# A minibinder between the helices and acidic tail of a putative transcriptional regulator

A lone tyrosine sits in the acidic tail of the target, a putative transcriptional regulator. With nearby leucines and a phenylalanine, it offers a nonpolar foothold among carboxylates. A 90-residue minibinder meets this tail with helices 1, 4 and 5, while helices 1 and 2 lie against the target's helical body.

Target sequence: MAIGDRGSYSKGKARRKQILEAALTIIAIDGFNQTTLSKISKAVGITDVGVLHYFDSMDDLMVQALKQRDANDMVSAASSFPDFASRVKQLISHPEQSIKQVMEIVKRNSRTPGLVELYAHMSVKASDPTSPAHRYFKQRGKIERLLVGHAARKVMEKEKMQTDLTPEEMARVMQALLDGLQIQWLLDRDVDMADIAGKAINLMWNQARHSSESEDPNGETNGEQDGEQDDDEGTDEDPLPSYEDLLDFE

Starting binder: SDEPIDKIIEKVYFFISDQNNEEIDELAVELIRALLNHDKDSFFKAAKKMIRIVKANGSPDLEKAKRILAAGLMLLPGATPSEVRELLNM

Predicted structure:
């Protein structure tokens, strides 16, 4: 008799998460090149075969570790490192702070060179379409460019900037710049990634602003739109749950 | 106001991590683009496709998918209660 339930499925996910957290810790402390399956299995208290019960390969484990690092862990108020969810929130809510966000990401990454090594190593493997890294970097890259491009579009509209780069091209340039600087930093830790990235991004934004100001003789602010009032619409059908209730799940 | 669209994007992103499916990955990009552009029709179309695939795969996460996608649709201009109910009931 097969026992399939949410409890068994959730326990398997919790075990995989435990293994991934151990892997990330070991990579951050020892470095990517010094991290072995044996170190990970010992840290979790199981065998190498036990770890491979959850992952198809070491490469799969490493890609899943990157996914785990991206994971939103808002339950942990003690987290001192910005995660992917915090970056999404900031880019949507405060797109004008995108340069500051880039600098914070770079500063955080410089504190964990082993994780930068993991990212860089797997990003090169992603060129192989059969690698588990291929899907991860392709998908993550597209989503990051959508989010960064959204933030860029909002800033360009608000400040009435004029530039030949589309918001998506801006996002590609920013992504390429950060990825390249991290690789250079791994070879030469004297590289000040945040300073260089900040200066380069500032030059792009300042050029766009100056072009717009030269052509726009006087910036007039739009009248604000106000007055979002609740609308009560009675219905005879069962009321829909709120979006908050819909998202309240495990 | 504190707009929860960022929360929906977060949930979509992490949902696809659990599915390990290329077609779901592509739909997630479409869903996020639609959310960012406030494009209800594109979102609704992609959401129905995702629910069908998740259902066809026998995923234990089907109800989670319906709830995330219905919540996202509710935030988009022009979405109707009937459309939201359709996603929840698929």
């Amino acid at each position: 008799m097969a026992i399939g339930d949410r409890g068994s499925y959730s326990k398997g996910k919790a075990r995989r998460k435990q293994i991934l957290e151990a892997a990330l810790t070991i990579i951050a402390i020892d470095g990517f090149n010094q991290t072995t399956l044996s170190k990970i299995s010992k840290a979790v208290g199981i065998t190498d075969v036990g770890v491979l019960h959850y992952f198809d390969s070491m490469d799969d484990l490493m890609v899943q570790a990157l996914k785990q690092r991206d994971a939103n862990d808002m339950v942990s108020a003690a987290s001192s490192f910005p995660d992917f969810a915090s970056r999404v929130k900031q880019l949507i809510s405060h797109p004008e702070q995108s340069i500051k966000q880039v600098m914070e990401i770079v500063k955080r990454n410089s504190r964990t060179p082993g994780l930068v090594e993991l990212y860089a190593h797997m990003s090169v493997k992603a060129s192989d379409p059969t690698s588990p890294a291929h899907r991860y970097f392709k998908q993550r890259g597209k989503i990051e460019r959508l989010l960064v491009g959204h933030a860029a579009r909002k800033v360009m509209e608000k400040e009435k900037m004029q530039t030949d780069l589309t918001p998506e091209e801006m996002a590609r340039v920013m992504q390429a710049l950060l990825d390249g600087l991290q690789i250079q930093w791994l070879l030469d830790r004297d590289v000040d990634m945040a300073d260089i990235a900040g200066k380069a991004i500032n030059l792009m934004w300042n050029q766009a602003r100056h072009s717009s100001e030269s052509e726009d003789p006087n910036g007039e602010t739009n009248g604000e739109q106000d007055g979002e009032q609740d609308d009560d619409e009675g219905t005879d059908e069962d009321p829909l749950p709120s979006y908050e209730d819909l998202l309240d799940f495990e | 106001s504190d707009e929860p669209i960022d929360k929906i994007i977060e949930k979509v992103y992490f949902f696809i991590s659990d599915q390990n499916n290329e077609e779901i990955d592509e739909l997630a990009v479409e869903l996020i683009r639609a959310l960012l552009n406030h494009d209800k029709d594109s979102f609704f179309k992609a959401a129905k496709k995702m629910i069908r695939i998740v259902k066809a795969n026998g995923s234990p996460d089907l109800e989670k998918a319906k709830r995330i996608l219905a919540a996202g649709l509710m935030l988009l201009p022009g979405a109707t209660p009937s459309e939201v109910r359709e996603l929840l009931n698929m």

All structures and binding outcomes described here are computed predictions, not measurements. Each candidate makes one or more replacements in the parent sequence, the best binder up to that point.

## Helix 1 from end to end

The first candidate carries S17L, near the end of helix 1, where serine touches target K67. The predicted consequence is greatly weakened binding. Leucine reaches target A71 as well as K67, but binder F14 loses target D70 and binder I16 loses target Q139. In this setting, the larger side chain may unsettle its neighbors. The starting binder remains the parent sequence.

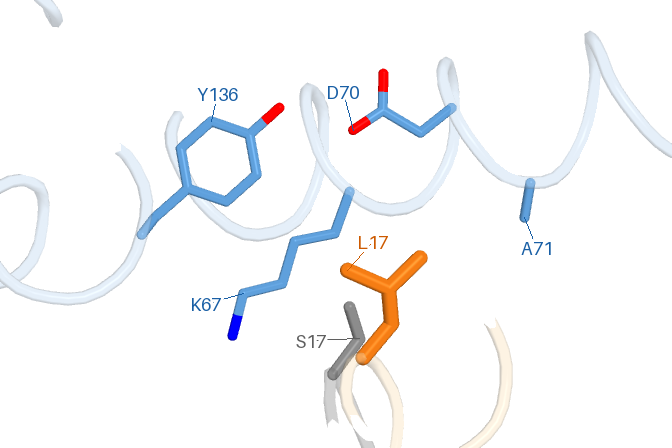
S17L is shown with the old side chain in gray, the new one in orange, and target K67, D70, A71 and Y136 in blue. Here and below, any dashes link polar atoms that lie close in one sampled model; some don't hold up in repeat predictions, and the text doesn't count them.

The next candidate is P4K+I16S+S17L, all in helix 1, where the original residues touch target Y243, Q139 and K67, respectively. Applied to the parent sequence, the combination is predicted to favor binding, and it is carried forward. K4 adds a backbone hydrogen bond to target Y243 and a salt bridge to E244. S16 hydrogen-bonds to target Q139, while L17 lies among target K67, Y136 and Q139. A smaller neighbor may let leucine settle differently, or the new charge pair may offset its cost; the contributions cannot be separated.

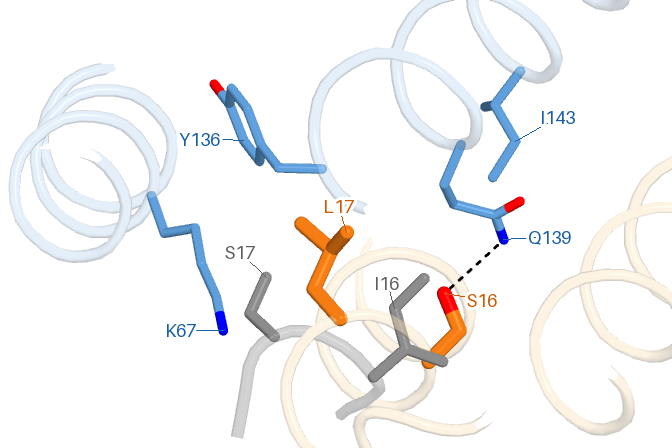
S17L and I16S are shown with target K67, Y136, Q139 and I143.

In D6E+P77K, the original helix 1 aspartate grazes target K89, and the loop proline rests against target G227. Carrying both replacements, the binder forms a modelled interaction stronger than that of the parent sequence, which it succeeds. E6 contacts target V88, K89 and I92 and hydrogen-bonds to S93, while K77 meets target D226. Longer reach at position 6 and positive charge beside the acidic tail are both plausible contributors.

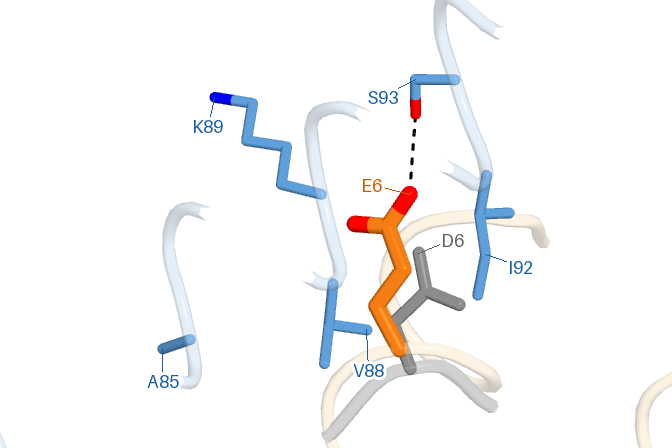
D6E is shown with target A85, V88, K89, I92 and S93.

## Nonpolar surfaces of the body and tail

D2Y+V29M+P81V spans helices 1, 2 and 5. D2 touches target I92, V29 lies against target K142 and L146, and P81 brushes target L240. The combination is computed to be strongly unfavorable for binding and is set aside. Y2 keeps the same partner, M29 adds target I143, and V81 meets target L240 more fully. However, binder E22 loses its salt bridge to target K138, and binder F14 leaves target F84, suggesting that local bulk carries a distant cost.

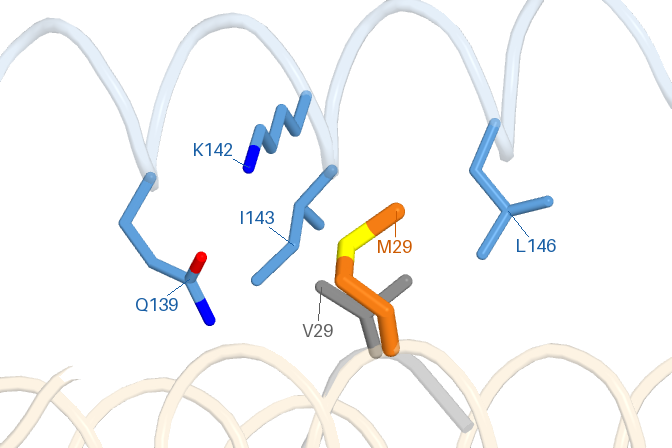
V29M is shown with target Q139, K142, I143 and L146.

I9M+M74W+S82R alters helices 1, 4 and 5. I9 spans target V88 and L147, M74 touches target S242 and L246, and S82 has no consistent partner. This candidate is expected to show weaker binding than the parent sequence, which stays. M9 and W74 trade their old partners for target I92 and L240, respectively, and R82 finds no steady contact. The original shapes probably suit these surfaces better.

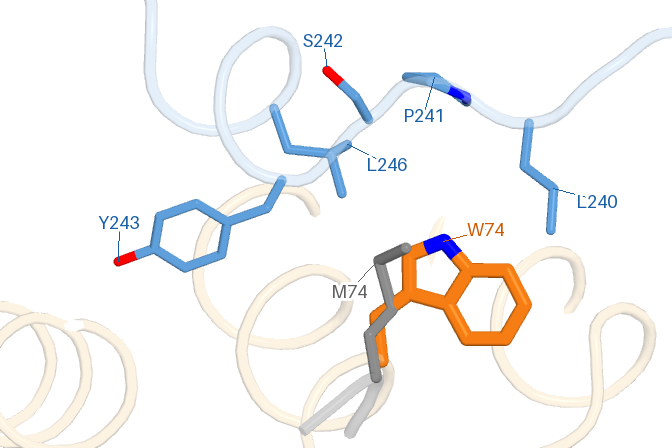
M74W is shown with target L240, P241, S242, Y243 and L246.

## The ridge around target K89

E6A shortens the helix 1 glutamate that contacts target V88, K89, I92 and S93. The predicted consequence is strengthened binding, and this candidate becomes the parent sequence. Alanine keeps target V88 and K89. Binder D2 takes over the hydrogen bond to target S93, binder E3 reaches target K89, and binder E10 bonds to the backbone of target A85. A small, helix-favoring residue may seat this end more closely, although binder Y13 and L17 lose hydrogen bonds farther along.

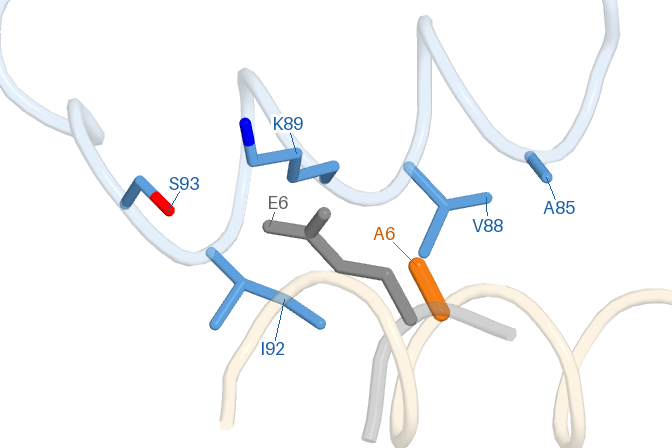
E6A is shown with target A85, V88, K89, I92 and S93.

One turn earlier, E3D replaces a glutamate lying against target K89. Applied to the parent sequence, it is binding-neutral in the prediction and is not retained. Aspartate forms a salt bridge with that lysine, but competition from water may leave such a pair with little net benefit.

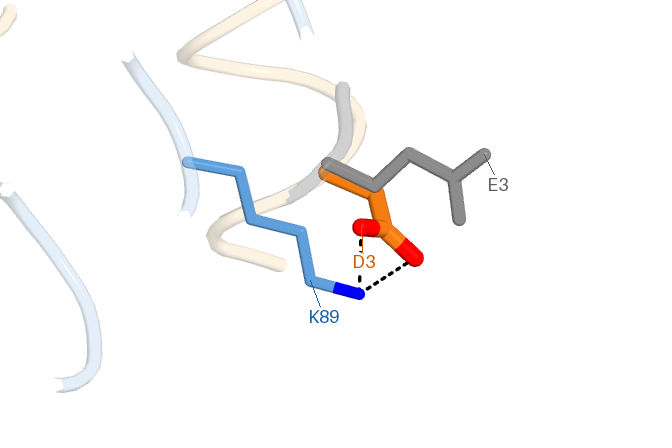
E3D is shown with target K89.

E10S removes a helix 1 glutamate that touches target F84 and A85, bonds to the latter's backbone, and sits near the like charge of target D83. With serine, the modelled interaction roughly matches that of the parent sequence, which is kept. S10 holds both surface contacts without the hydrogen bond. Relief of repulsion may balance that loss.

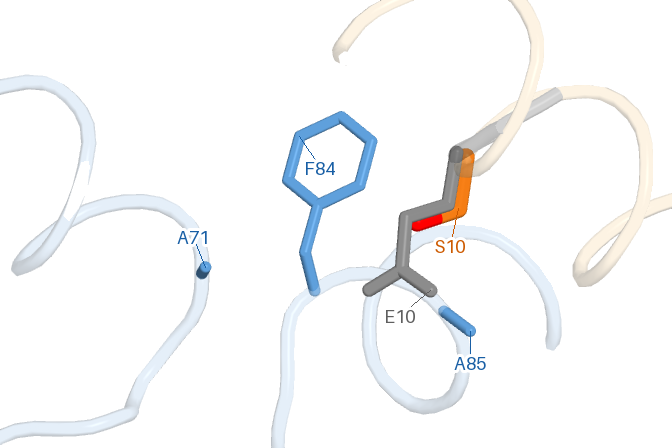
E10S is shown with target A71, F84 and A85.

## The patch around target L146 and its flanks

In A6W+N21Q+L36H, the original A6 touches target V88 and K89, loop residue N21 grazes target R135, and helix 2 residue L36 nestles among target I92, L146, L147 and H150. The set is predicted to be highly unfavorable for binding and is dropped. The binder shifts: W6 occupies target L146, L147 and H150, H36 only skims L146 and R153, and Q21 brushes target K67. Binder D2 and E3 lose their hold on the ridge, perhaps because tryptophan cannot fit where alanine sits.

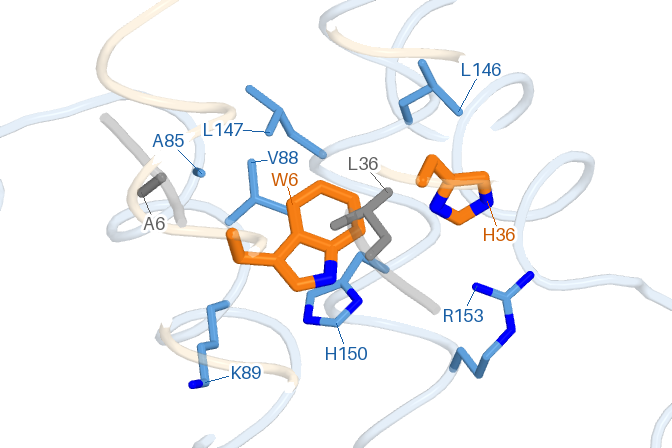
A6W and L36H are shown with target A85, V88, K89, L146, L147, H150 and R153.

L36A+R67Y+K77N changes the same leucine and two residues facing the tail. R67 in helix 4 hydrogen-bonds to the backbone of target D245 and L246, and K77 pairs with target D226. This candidate is expected to bind more weakly than the parent sequence and is not kept. In a shifted pose, A36 retains only target H150, Y67 touches target L247, and N77 meets target L240 and bonds to the P241 backbone. Binder K4 also loses target Y243 and E244. Reduced nonpolar burial and lost positive charges may both matter.

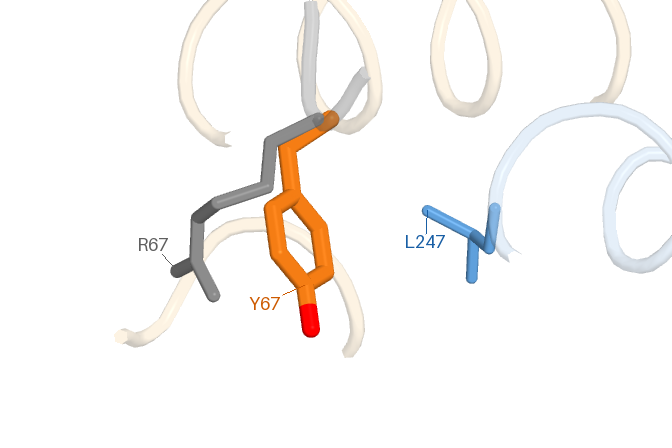
R67Y is shown with target L247, the old binder laid onto the new pose.

## The surface around target Y136

L17W+L36F enlarges two leucines: L17 beside target K67, Y136 and Q139, and L36 on its nonpolar patch. The computed consequence is sharply weakened binding, so both leucines stay. W17 spreads across target V63, Q64, K67, R135 and Y136 but leaves Q139, while F36 keeps leucine's partners. Binder I9 loses target L147, and binder K11 loses target F249. The rings may wedge apart surfaces that otherwise fit.

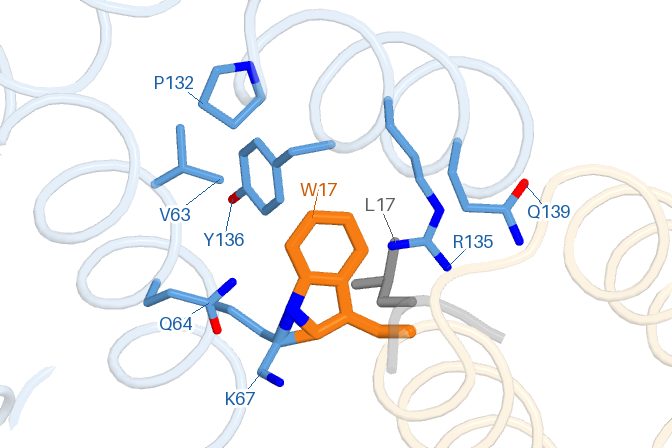
L17W is shown with target V63, Q64, K67, P132, R135, Y136 and Q139.

L17M changes only the leucine against target K67, Y136 and Q139. Applied to the parent sequence, it is predicted to be binding-neutral and is not adopted. Methionine keeps these partners and makes backbone hydrogen bonds with target K67 and R135, while binder D18 loses its salt bridge to K67. A flexible chain of similar size appears to serve equally well.

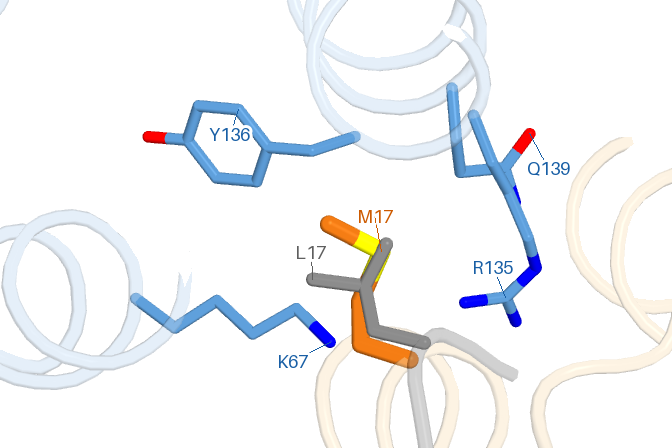
L17M is shown with target K67, R135, Y136 and Q139.

## Along the acidic tail

K77R replaces the loop lysine that forms a salt bridge with target D226. Carrying arginine, the binder has a modelled interaction about equal to that of the parent sequence, which stands. R77 merely grazes target G227, suggesting that this particular salt bridge is dispensable, at least while the positive charge remains.

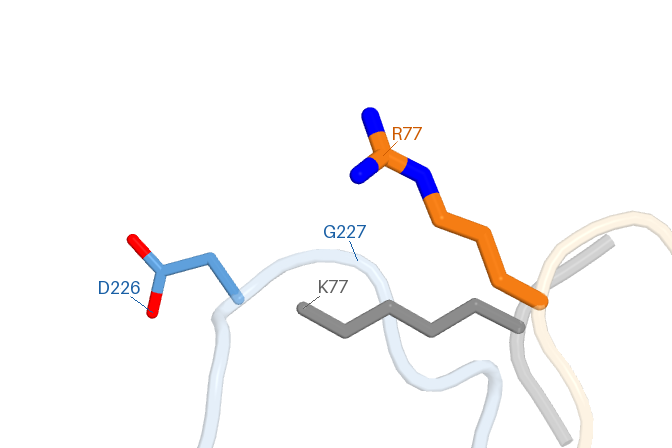
K77R is shown with target D226 and G227.

D2Q+L36F+I68L involves both body and tail. D2 touches target I92 and bonds to S93, L36 covers its nonpolar patch, and I68 in helix 4 meets target F249. The combination is unfavorable for predicted binding and is left behind. Q2 and F36 preserve the earlier contacts, but L68 gives up target F249 and only brushes L247. Binder I9 loses target L147 in both candidates containing F36, which hints at crowding without isolating the cause.

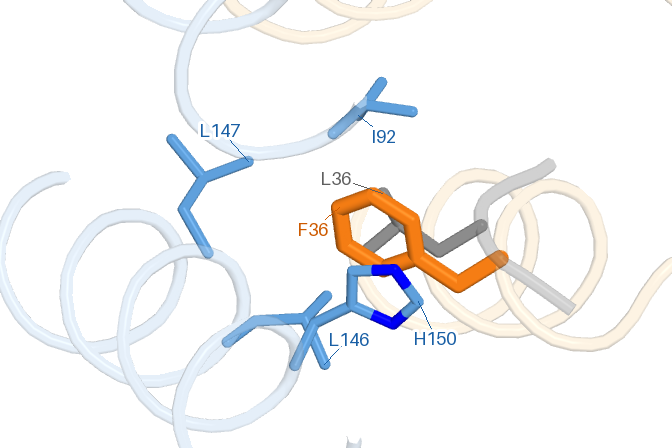
L36F is shown with target I92, L146, L147 and H150.

A71G+V84I alters a helix 4 alanine tucked against target Y243, L246 and L247, and a helix 5 valine beside target L240. This candidate is expected to bind on par with the parent sequence, which is retained. Glycine makes only glancing contact with alanine's partners, and I84 keeps target L240. The contacts do not explain why losing the methyl group appears to cost so little.

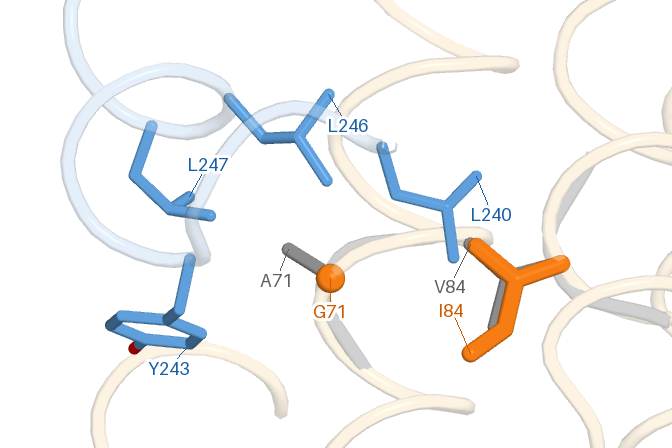
A71G and V84I are shown with target L240, Y243, L246 and L247.

## The interface as a whole

The best design carries P4K+D6A+I16S+S17L+P77K relative to the starting binder and is predicted to bind far better, with a confidently modelled interface.

Final binder: SDEKIAKIIEKVYFFSLDQNNEEIDELAVELIRALLNHDKDSFFKAAKKMIRIVKANGSPDLEKAKRILAAGLMLLKGATPSEVRELLNM

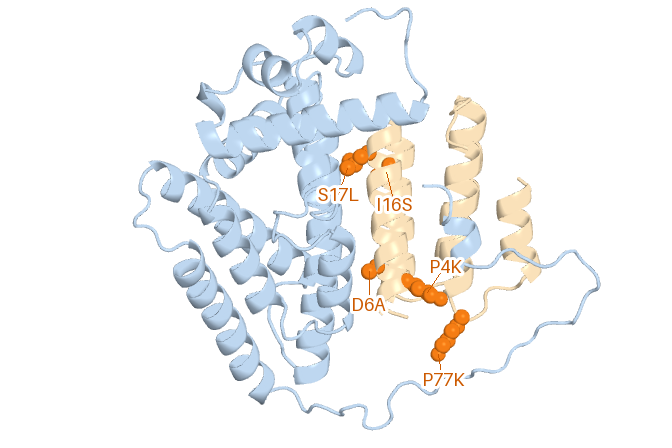
The final complex shows the target in pale blue and the binder in pale orange, with side chains that differ from the start as orange spheres.

Against the target's body, the predictions favor aliphatic side chains of moderate size: binder I9 between target V88 and L147, and binder L36 on the L146 patch. Alanine fares best at position 6. Position 17 accepts leucine or methionine in the company of binder K4 and S16, the latter bonding to target Q139. Binder Y13 and F14 supply aromatic contacts, though neither is varied here.

Along the tail, the favored designs pair positive charge with nonpolar contact. Binder K4 meets target E244, binder R67 holds the tail's backbone, and position 77 takes lysine or arginine. Binder I68, M74 and L75 line the stretch containing target Y243 and F249.

The predictions argue against adding bulky aromatics at binder positions 2, 6, 17, 36, 67 and 74, or shrinking L36, although all this evidence comes from combined replacements. They favor side chains that fit alongside their neighbors, since an added contact can cost others across the interface.